# Antibody loop replacements against an Enterococcus transcriptional regulator

The target is a transcriptional regulator from Enterococcus, possibly a single domain of it.

Target sequence: MGSSNQSQLSSEQYLIAFMERMNRKELSFEDCLFLFKKEEERKTFYSQMNDFSLLRRIDRPIGGKNKIYFVLRKK

Starting antibody Fv, numbered sequentially along each chain: VH: DVKLVESGGGLVKLGGSLKLSCAASGFTLSDYENSWVRQTPEKRLELVATIFGSNNFTYHPDTMKGRFTISRDNAKNTLYLQMSSLKSEDTALYYCARFPSPKNPDSDYWGQGTTLTVSS VL: DVVMTQTPLSLPVSLGDPASISCRSSQSRLENGGFAELHWYLQKPGQSPKLLIYKVSNRASGVPDKFSGSGSGTDFTLKISRVEAEDQGVYFCSQFYVVFLTFGGGTKLEIK

Modelled complex:
């Protein structure tokens, strides 16, 4: 049962920590790319983003484009 | 009144173990991030561990990884730090703290600290 | 891995004089949306650290307006317009970024 730094936190845990720190109810896909600047971090994020257990993906059509967001799942 | 009170410090031999406690009153620990921070004899401050309110996950800096474990007992409103494989550089004054958050951006809370001395 | 470097390490000041303390971070994380938070703490003799300035320039609750913070990028400054005996102690800057919290090495302010 361990977690100690960014390399040991799941992508989901890191995003949730950010959301709590910044009082965010949602994150855009662009926010996530800003937070995961390194290629290895992004590859991990891409591989996990559709299978998050605590966050869920929301797709919104804005200006004719599909925008991806992440929000905490309802309890 | 928010209050944090550390206890459990003492003298421990190299390689030993010790568990620190931090009793919180005036707020519910699980509603906030809470951290252990230590102050070395040279007066430097270092984050030791953080436990988050949401889903109880924890963070430990690389320098602490594998030796220290933060935990929380919500029924007792108490924060813990389990330390093992203690080294001389772990000698410090250990504080528990609640740092500024979106709910309370202009204030912080620290306990009085509890001293750990690691001897050979 | 952010390193916060404070100068000077020791700051003797005559009563009533202004004081200035510098904090430099090894990486800027305040740019691109301001995700990092830069704080200042004061630890008076025999006491725990206590928040003085949050988010670069905002005074914490109960902090007098003689304390001011400024800076951007990697360079930050804490100023005290008139030093009094009660201002003695060690001043720390810190950077809070997501899960990472790093403190500067401290500046000891003393009345000479």
């Amino acid at each position: 049962m361990g977690s100690s730094n960014q390399s040991q936190l799941s992508s989901e845990q890191y995003l949730i920590a950010f959301m709590e720190r910044m009082n965010r109810k949602e994150l855009s896909f662009e926010d996530c790319l800003f937070l995961f600047k390194k290629e290895e971090e992004r590859k991990t994020f891409y591989s996990q983003m559709n299978d998050f257990s605590l966050l869920r993906r929301i797709d919104r059509p804005i200006g004719g484009k599909n925008k991806i967001y992440f929000v905490l799942r309802k309890k | 009144d928010v209050k944090l009170v550390e206890s459990g410090g003492g003298l421990v031999k190299l390689g030993g173990s010790l568990k620190l406690s931090c009793a919180a009153s005036g707020f519910t620990l699980s509603d906030y991030e809470n951290s252990w921070v230590r102050q070395t004899p040279e007066k430097r401050l270092e984050l030791v561990a953080t436990i988050f309110g949401s889903n109880n996950f924890t963070y430990h800096p690389d320098t602490m990884k594998g030796r220290f474990t933060i935990s929380r007992d919500n029924a007792k409103n108490t924060l813990y730090l389990q330390m093992s494989s203690l080294k001389s550089e772990d000698t410090a004054l250990y504080y528990c703290a609640r740092f500024p958050s979106p709910k309370n951006p202009d204030s912080d809370y620290w306990g009085q600290g509890t001293t750990l001395t690691v001897s050979s | 891995d952010v390193v916060m470097t404070q100068t000077p390490l020791s700051l003797p000041v005559s009563l009533g004089d202004p004081a200035s303390i510098s904090c430099r971070s090894s990486q800027s994380r305040l740019e691109n949306g301001g995700f990092a938070e830069l704080h200042w703490y004061l630890q008076k003799p025999g006491q725990s650290p206590k928040l003085l300035i949050y988010k670069v320039s905002n005074r914490a609750s109960g902090v007098p307006d003689k304390f001011s913070g400024s800076g951007s990028g990697t360079d930050f400054t804490l100023k005290i317009s008139r030093v009094e005996a009660e201002d003695q102690g060690v001043y720390f800057c810190s950077q809070f970024y997501v899960v990472f919290l790093t403190f500067g090495g401290g500046t000891k302010l003393e009345i000479k």

Every structure here, and every verdict on whether binding improves, worsens or holds steady, comes from computation rather than measurement.

## The rim of the interface and the patch around target Phe18

What happens when H:N55G/H:Y59R/L:N32S is applied to the starting design, the first reference? (H: and L: mark the antibody's heavy and light chains, and unprefixed residues belong to the target.) H:Asn55 rests against Leu54, H:Tyr59 against Asn5 and L:Asn32 against Phe34.

The mutant is expected to be a much weaker binder, and the reference stays. No reliable complex emerges, so there are no new contacts to inspect. Shrinking two side chains while trading a ring for a charge may remove too much packing, but no single replacement can be blamed.

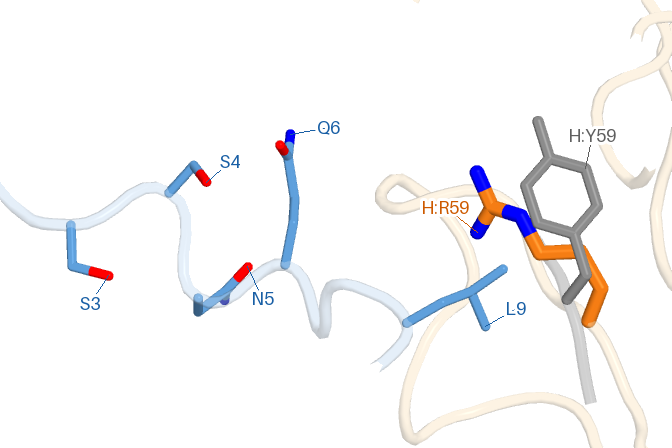
H:Y59R is shown near target Asn5, Gln6 and Leu9, with the old side chain gray, the new one orange and target residues blue. In every panel, a dashed line is a polar contact in that particular model; the discussion ignores those that don't recur across predictions.

How does H:K103R fare in CDR-H3, where the lysine makes no lasting contact with the target?

Predicted affinity is essentially unchanged, and the replacement is not kept. The arginine only brushes Asn23. One long, positive side chain has replaced another without finding a firm partner, which probably explains the tie.

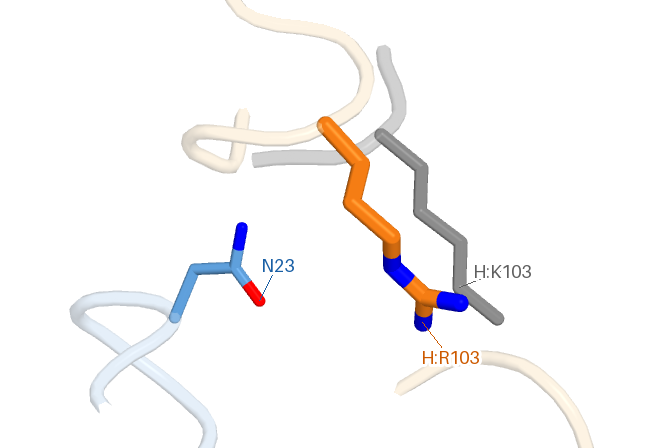
H:K103R is shown beside target Asn23.

What does L:V98I do in CDR-L3, where the valine nestles against Tyr14, Ala17 and Phe18?

This is a predicted loss. Isoleucine still meets both aromatic rings but no longer packs against Ala17. Although it is just one carbon larger, the space seems to fit valine closely enough that the extra bulk shifts the side chain out of place.

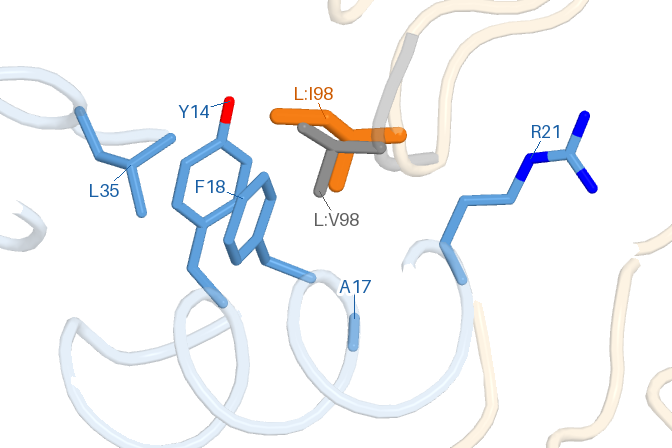
L:V98I is shown among target Tyr14, Ala17, Phe18, Arg21 and Leu35.

H:Asn55 in CDR-H2 lies against Leu54. What comes of making it nonpolar with H:N55L?

The calculation has no real preference, so asparagine stays. The leucine leaves Leu54 and merely grazes Ile16. A hydrophobic side chain presumably helps only if it becomes buried, and this one finds little to cover.

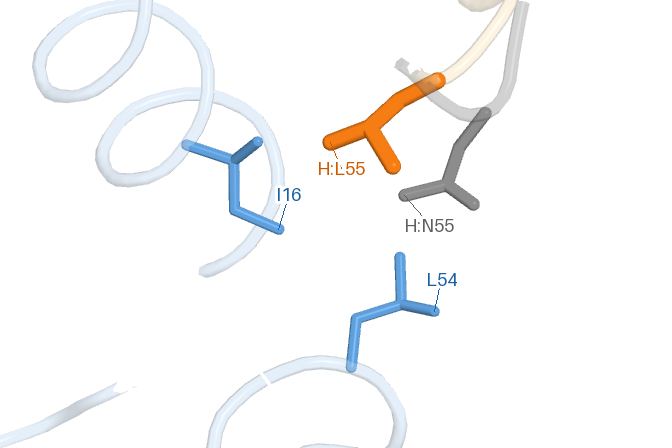
H:N55L is shown with target Ile16 and Leu54.

How does L:F35L affect CDR-L1, whose phenylalanine packs against Phe18, Phe34 and Leu35?

The mutant is disfavored by the calculation. Leucine retains the two target phenylalanines but not Leu35. Elsewhere, L:Val98 slips off Ala17, and the backbone of H:Gly53 gains a hydrogen bond to Glu20. A broad, flat ring likely suits this aromatic patch better than a smaller, branched side chain.

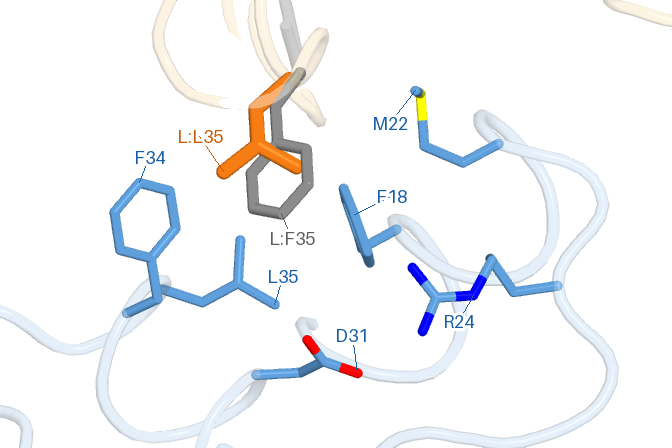
L:F35L is shown facing target Phe18, Met22, Phe34 and Leu35.

## The surface around target Leu9 and Ile16

What follows from H:S54K/H:F57E/H:Y59M, all in CDR-H2? In the reference, H:Ser54 hydrogen-bonds to Glu20, H:Phe57 covers Gln13 and Ile16, and H:Tyr59 touches Asn5.

Predicted affinity falls sharply, and the model cannot place the antibody with confidence. Lysine might seem a natural partner for Glu20, but the mutant also removes two rings and sets a negative charge beside hydrophobic Ile16. That last change is a plausible culprit, though the three effects cannot be separated.

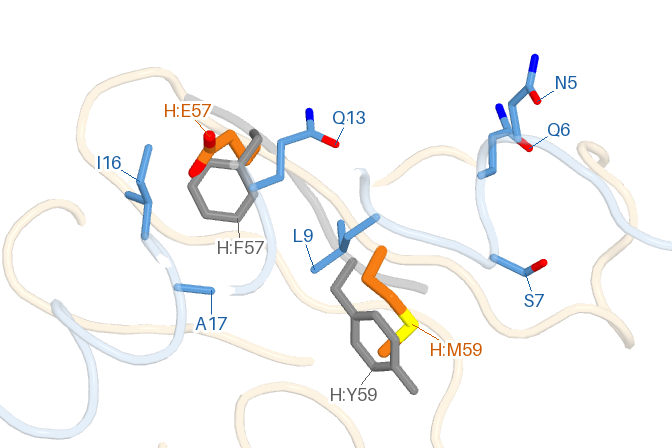
H:F57E and H:Y59M are shown with target Asn5, Leu9, Gln13, Ile16 and Ala17.

What if H:Phe57, the ring over Gln13 and Ile16, changes alone through H:F57K?

The predicted loss is large, again without a dependable binding pose. This time the result belongs to a single position. Lysine has a hydrocarbon stem, but it is flexible and ends in a charge that prefers water, so it is probably a poor substitute for a ring on this largely nonpolar surface.

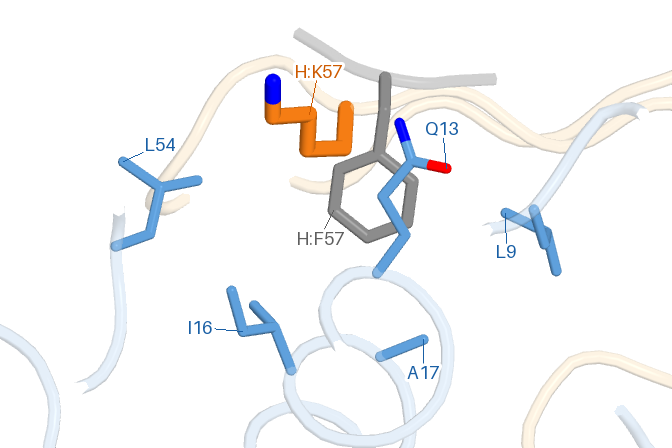
H:F57K is shown near target Leu9, Gln13, Ile16, Ala17 and Leu54.

L:Val99 in CDR-L3 sits against Leu9. How does L:V99Q compare?

It scores far below the reference in the calculation, and its position on the target is uncertain. Glutamine is longer and carries an amide that needs hydrogen-bond partners, which a leucine side chain cannot offer. The small hydrophobic contact appears to matter more than its size suggests.

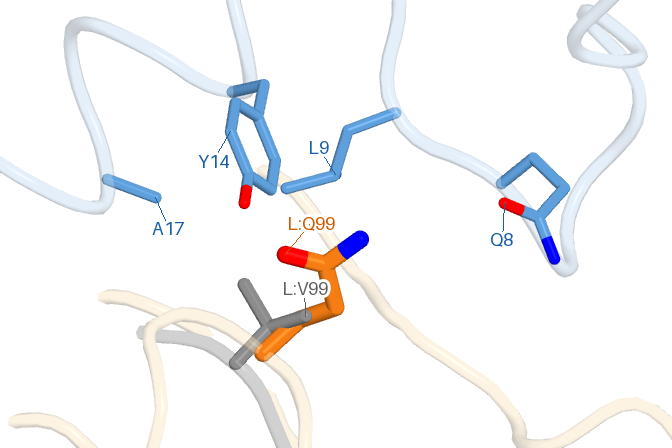
L:V99Q is shown with target Gln8, Leu9, Tyr14 and Ala17.

## The loops facing target Glu20 to Asn23

What is the effect of H:G53P, at a CDR-H2 glycine that makes only glancing contact with Glu20?

Predicted affinity rises, and this mutant becomes the reference. The proline has no persistent contact with the target, so contacts do not explain the gain. One possibility is that swapping the most flexible residue for the most constrained holds the loop in a shape suited to binding.

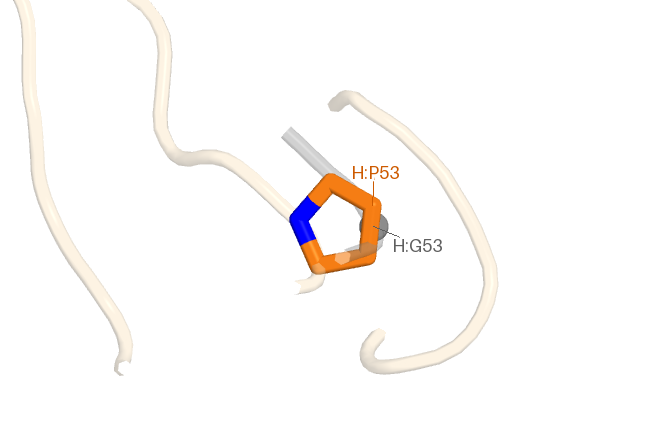
H:G53P is shown with no target residue near enough to be drawn.

With H:Pro53 in place, what does H:P102A do in CDR-H3, where the existing proline leans on Asn23?

The mutant is expected to be a stronger binder and takes over as the reference, now carrying H:G53P/H:P102A. H:Ala102 forms a backbone-to-backbone hydrogen bond with Arg21 and packs against Met22, while H:Pro53 now settles against Glu20. Proline lacks a backbone NH, so alanine may supply a missing donor and let the loop approach differently. Whether a proline helps seems to depend on what the backbone must do at that spot.

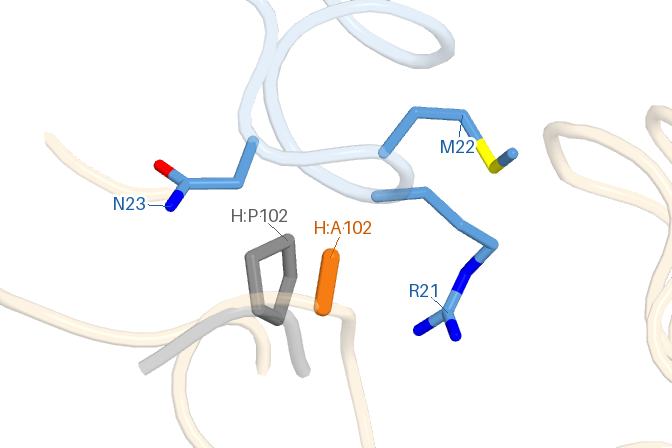
H:P102A is shown beside target Arg21, Met22 and Asn23, with the old binder laid onto the new pose.

## Along the target helix from Gln13 to Arg21

How does H:F57L/H:S101T/L:F100R perform? In the current reference, H:Phe57 spans Leu9, Gln13, Ile16 and Ala17, H:Ser101 skims Arg21, and L:Phe100 packs against Asn5 and Tyr14.

The calculation disfavors it, and none of the three replacements is kept. H:Leu57 holds the helix contacts but misses Leu9, and H:Thr101 only skims Arg21, as the serine does. L:Arg100 stays against Asn5 and adds a hydrogen bond to it, but gives up Tyr14. H:Tyr59 also loses its contact with Gln8. The new hydrogen bond probably cannot repay the lost packing, although the share of each replacement is unknown.

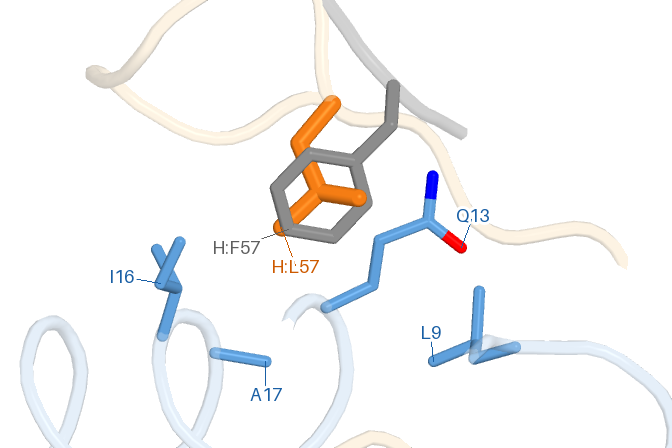
H:F57L is shown against target Leu9, Gln13, Ile16 and Ala17.

H:Ser54 now has only a faint contact with Glu20. What does H:S54I change?

The mutant scores level with the reference in the calculation and is not adopted. Isoleucine does reach the hydrophobic side chains of Ile16 and Leu72. The contacts alone leave it unclear why this added packing brings no predicted gain.

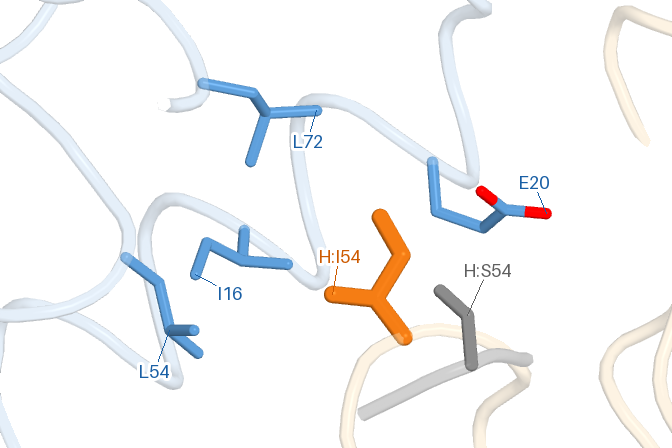
H:S54I is shown among target Ile16, Glu20, Leu54 and Leu72.

What results from H:F57Q/H:Y59N/H:S101Y? Beforehand, H:Phe57 covers Leu9, Gln13, Ile16 and Ala17, H:Tyr59 rests on Gln8, and H:Ser101 lightly touches Arg21.

Predicted affinity drops steeply. H:Gln57 keeps only Gln13, H:Asn59 hydrogen-bonds to Ser7 and the backbone of Gln8, and H:Tyr101 just grazes Glu20 and Arg21. In the light chain, L:Val98 loses Ala17, while L:Val99 picks up Tyr14 and L:Phe100 picks up Ser7. The replacements are not isolated, but the outcome fits the other mutants at H:57 in suggesting a need for broad hydrophobic cover, which nearby hydrogen bonds do not replace.

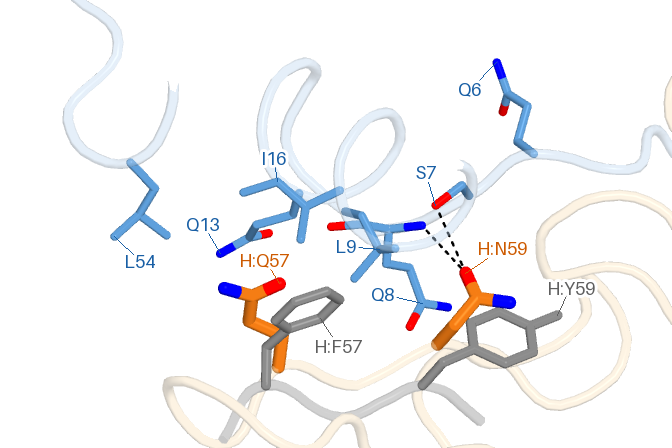
H:F57Q and H:Y59N are shown with target Ser7, Gln8, Leu9, Gln13 and Ile16.

H:Glu33 in CDR-H1 forms a salt bridge with Arg21, and in the starting design it also lies close to the like charge of Glu20. How does H:E33Y turn out?

The mutant is expected to be a far weaker binder, and no trustworthy arrangement of the complex is found. Tyrosine would remove any repulsion from Glu20, but it cannot form the salt bridge and needs more room. Pairing with Arg21 appears to be worth much more than avoiding the neighboring acid.

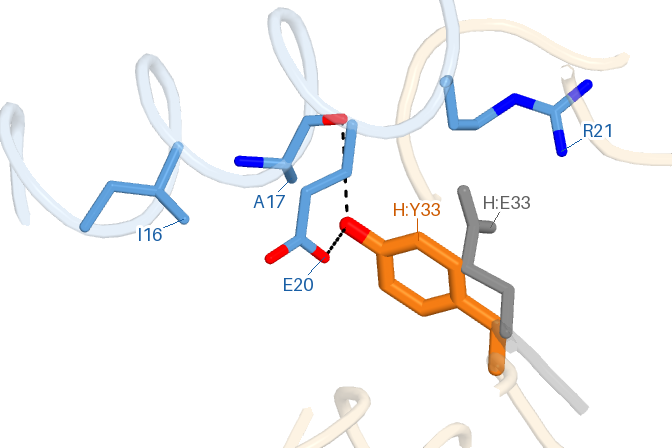
H:E33Y is shown near target Ile16, Ala17, Glu20 and Arg21.

What happens with H:S54I/H:K103R/L:F35Y? In the reference, H:Ser54 and H:Lys103 are in marginal contact with Glu20 and Asn23 respectively, and L:Phe35 packs against Phe18, Phe34 and Leu35.

The combination is a predicted gain, and all three replacements are carried forward. H:Ile54 packs against Ile16 and Leu72, and H:Arg103 now makes a salt bridge with Glu20 while resting on Asn23. L:Tyr35 keeps Phe18 and Phe34 and exchanges Leu35 for Met22. As with the earlier leucine, the Leu35 contact disappears, which suggests that the ring matters more than that particular contact.

No one replacement earns the credit. Both heavy-chain replacements make no predicted difference alone, and L:F35Y is never tried by itself. The solo test of H:K103R also precedes H:G53P/H:P102A, which may reposition the loop so that arginine can reach Glu20.

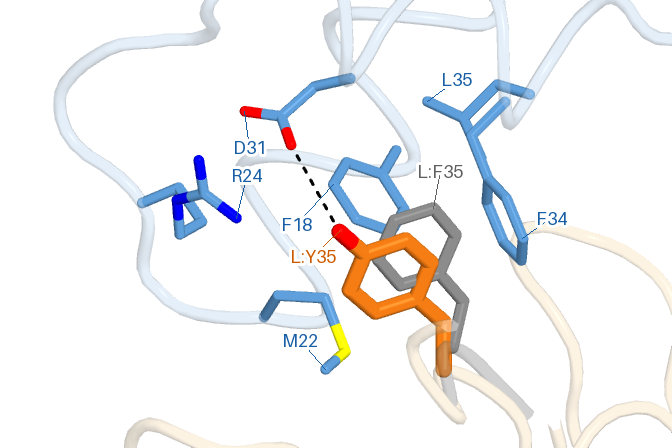
L:F35Y is shown facing target Phe18, Met22, Phe34 and Leu35.

## The whole interface

The best design overall carries H:G53P/H:S54I/H:P102A/H:K103R/L:F35Y. It is expected to be a much stronger binder than the starting antibody, and its interface is modelled with confidence.

Final sequence: VH: DVKLVESGGGLVKLGGSLKLSCAASGFTLSDYENSWVRQTPEKRLELVATIFPINNFTYHPDTMKGRFTISRDNAKNTLYLQMSSLKSEDTALYYCARFPSARNPDSDYWGQGTTLTVSS VL: DVVMTQTPLSLPVSLGDPASISCRSSQSRLENGGYAELHWYLQKPGQSPKLLIYKVSNRASGVPDKFSGSGSGTDFTLKISRVEAEDQGVYFCSQFYVVFLTFGGGTKLEIK

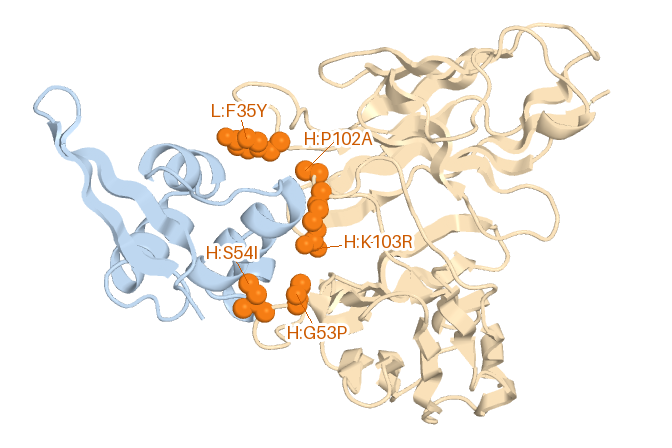
The whole final complex is shown with the target pale blue, the binder pale orange and the side chains that differ from the start as orange spheres.

The predictions favor a binder that surrounds Arg21. H:Glu33 and L:Glu37 form salt bridges with it, H:Ser101 and L:Phe96 pack against it, and the backbones of H:Pro100, H:Ala102 and L:Val98 hydrogen-bond to it. The mutants support an acid at H:33 and alanine over proline at H:102, whereas H:53 is better as proline than as glycine.

The predictions also favor closely fitted hydrophobic cover alongside. That means phenylalanine at H:57 over Leu9, Gln13, Ile16 and Ala17, compact valines at L:98 and L:99, and an aromatic ring at L:35 against Phe18 and Phe34. Isoleucine at H:54 and arginine at H:103 are favored only in combination with tyrosine at L:35, and H:55 accepts asparagine or leucine about equally.

The changes to avoid, according to these calculations, are charged or polar side chains at H:57, a polar one at L:99, extra bulk at L:98, loss of the ring at L:35, and giving up the salt bridge between H:Glu33 and Arg21.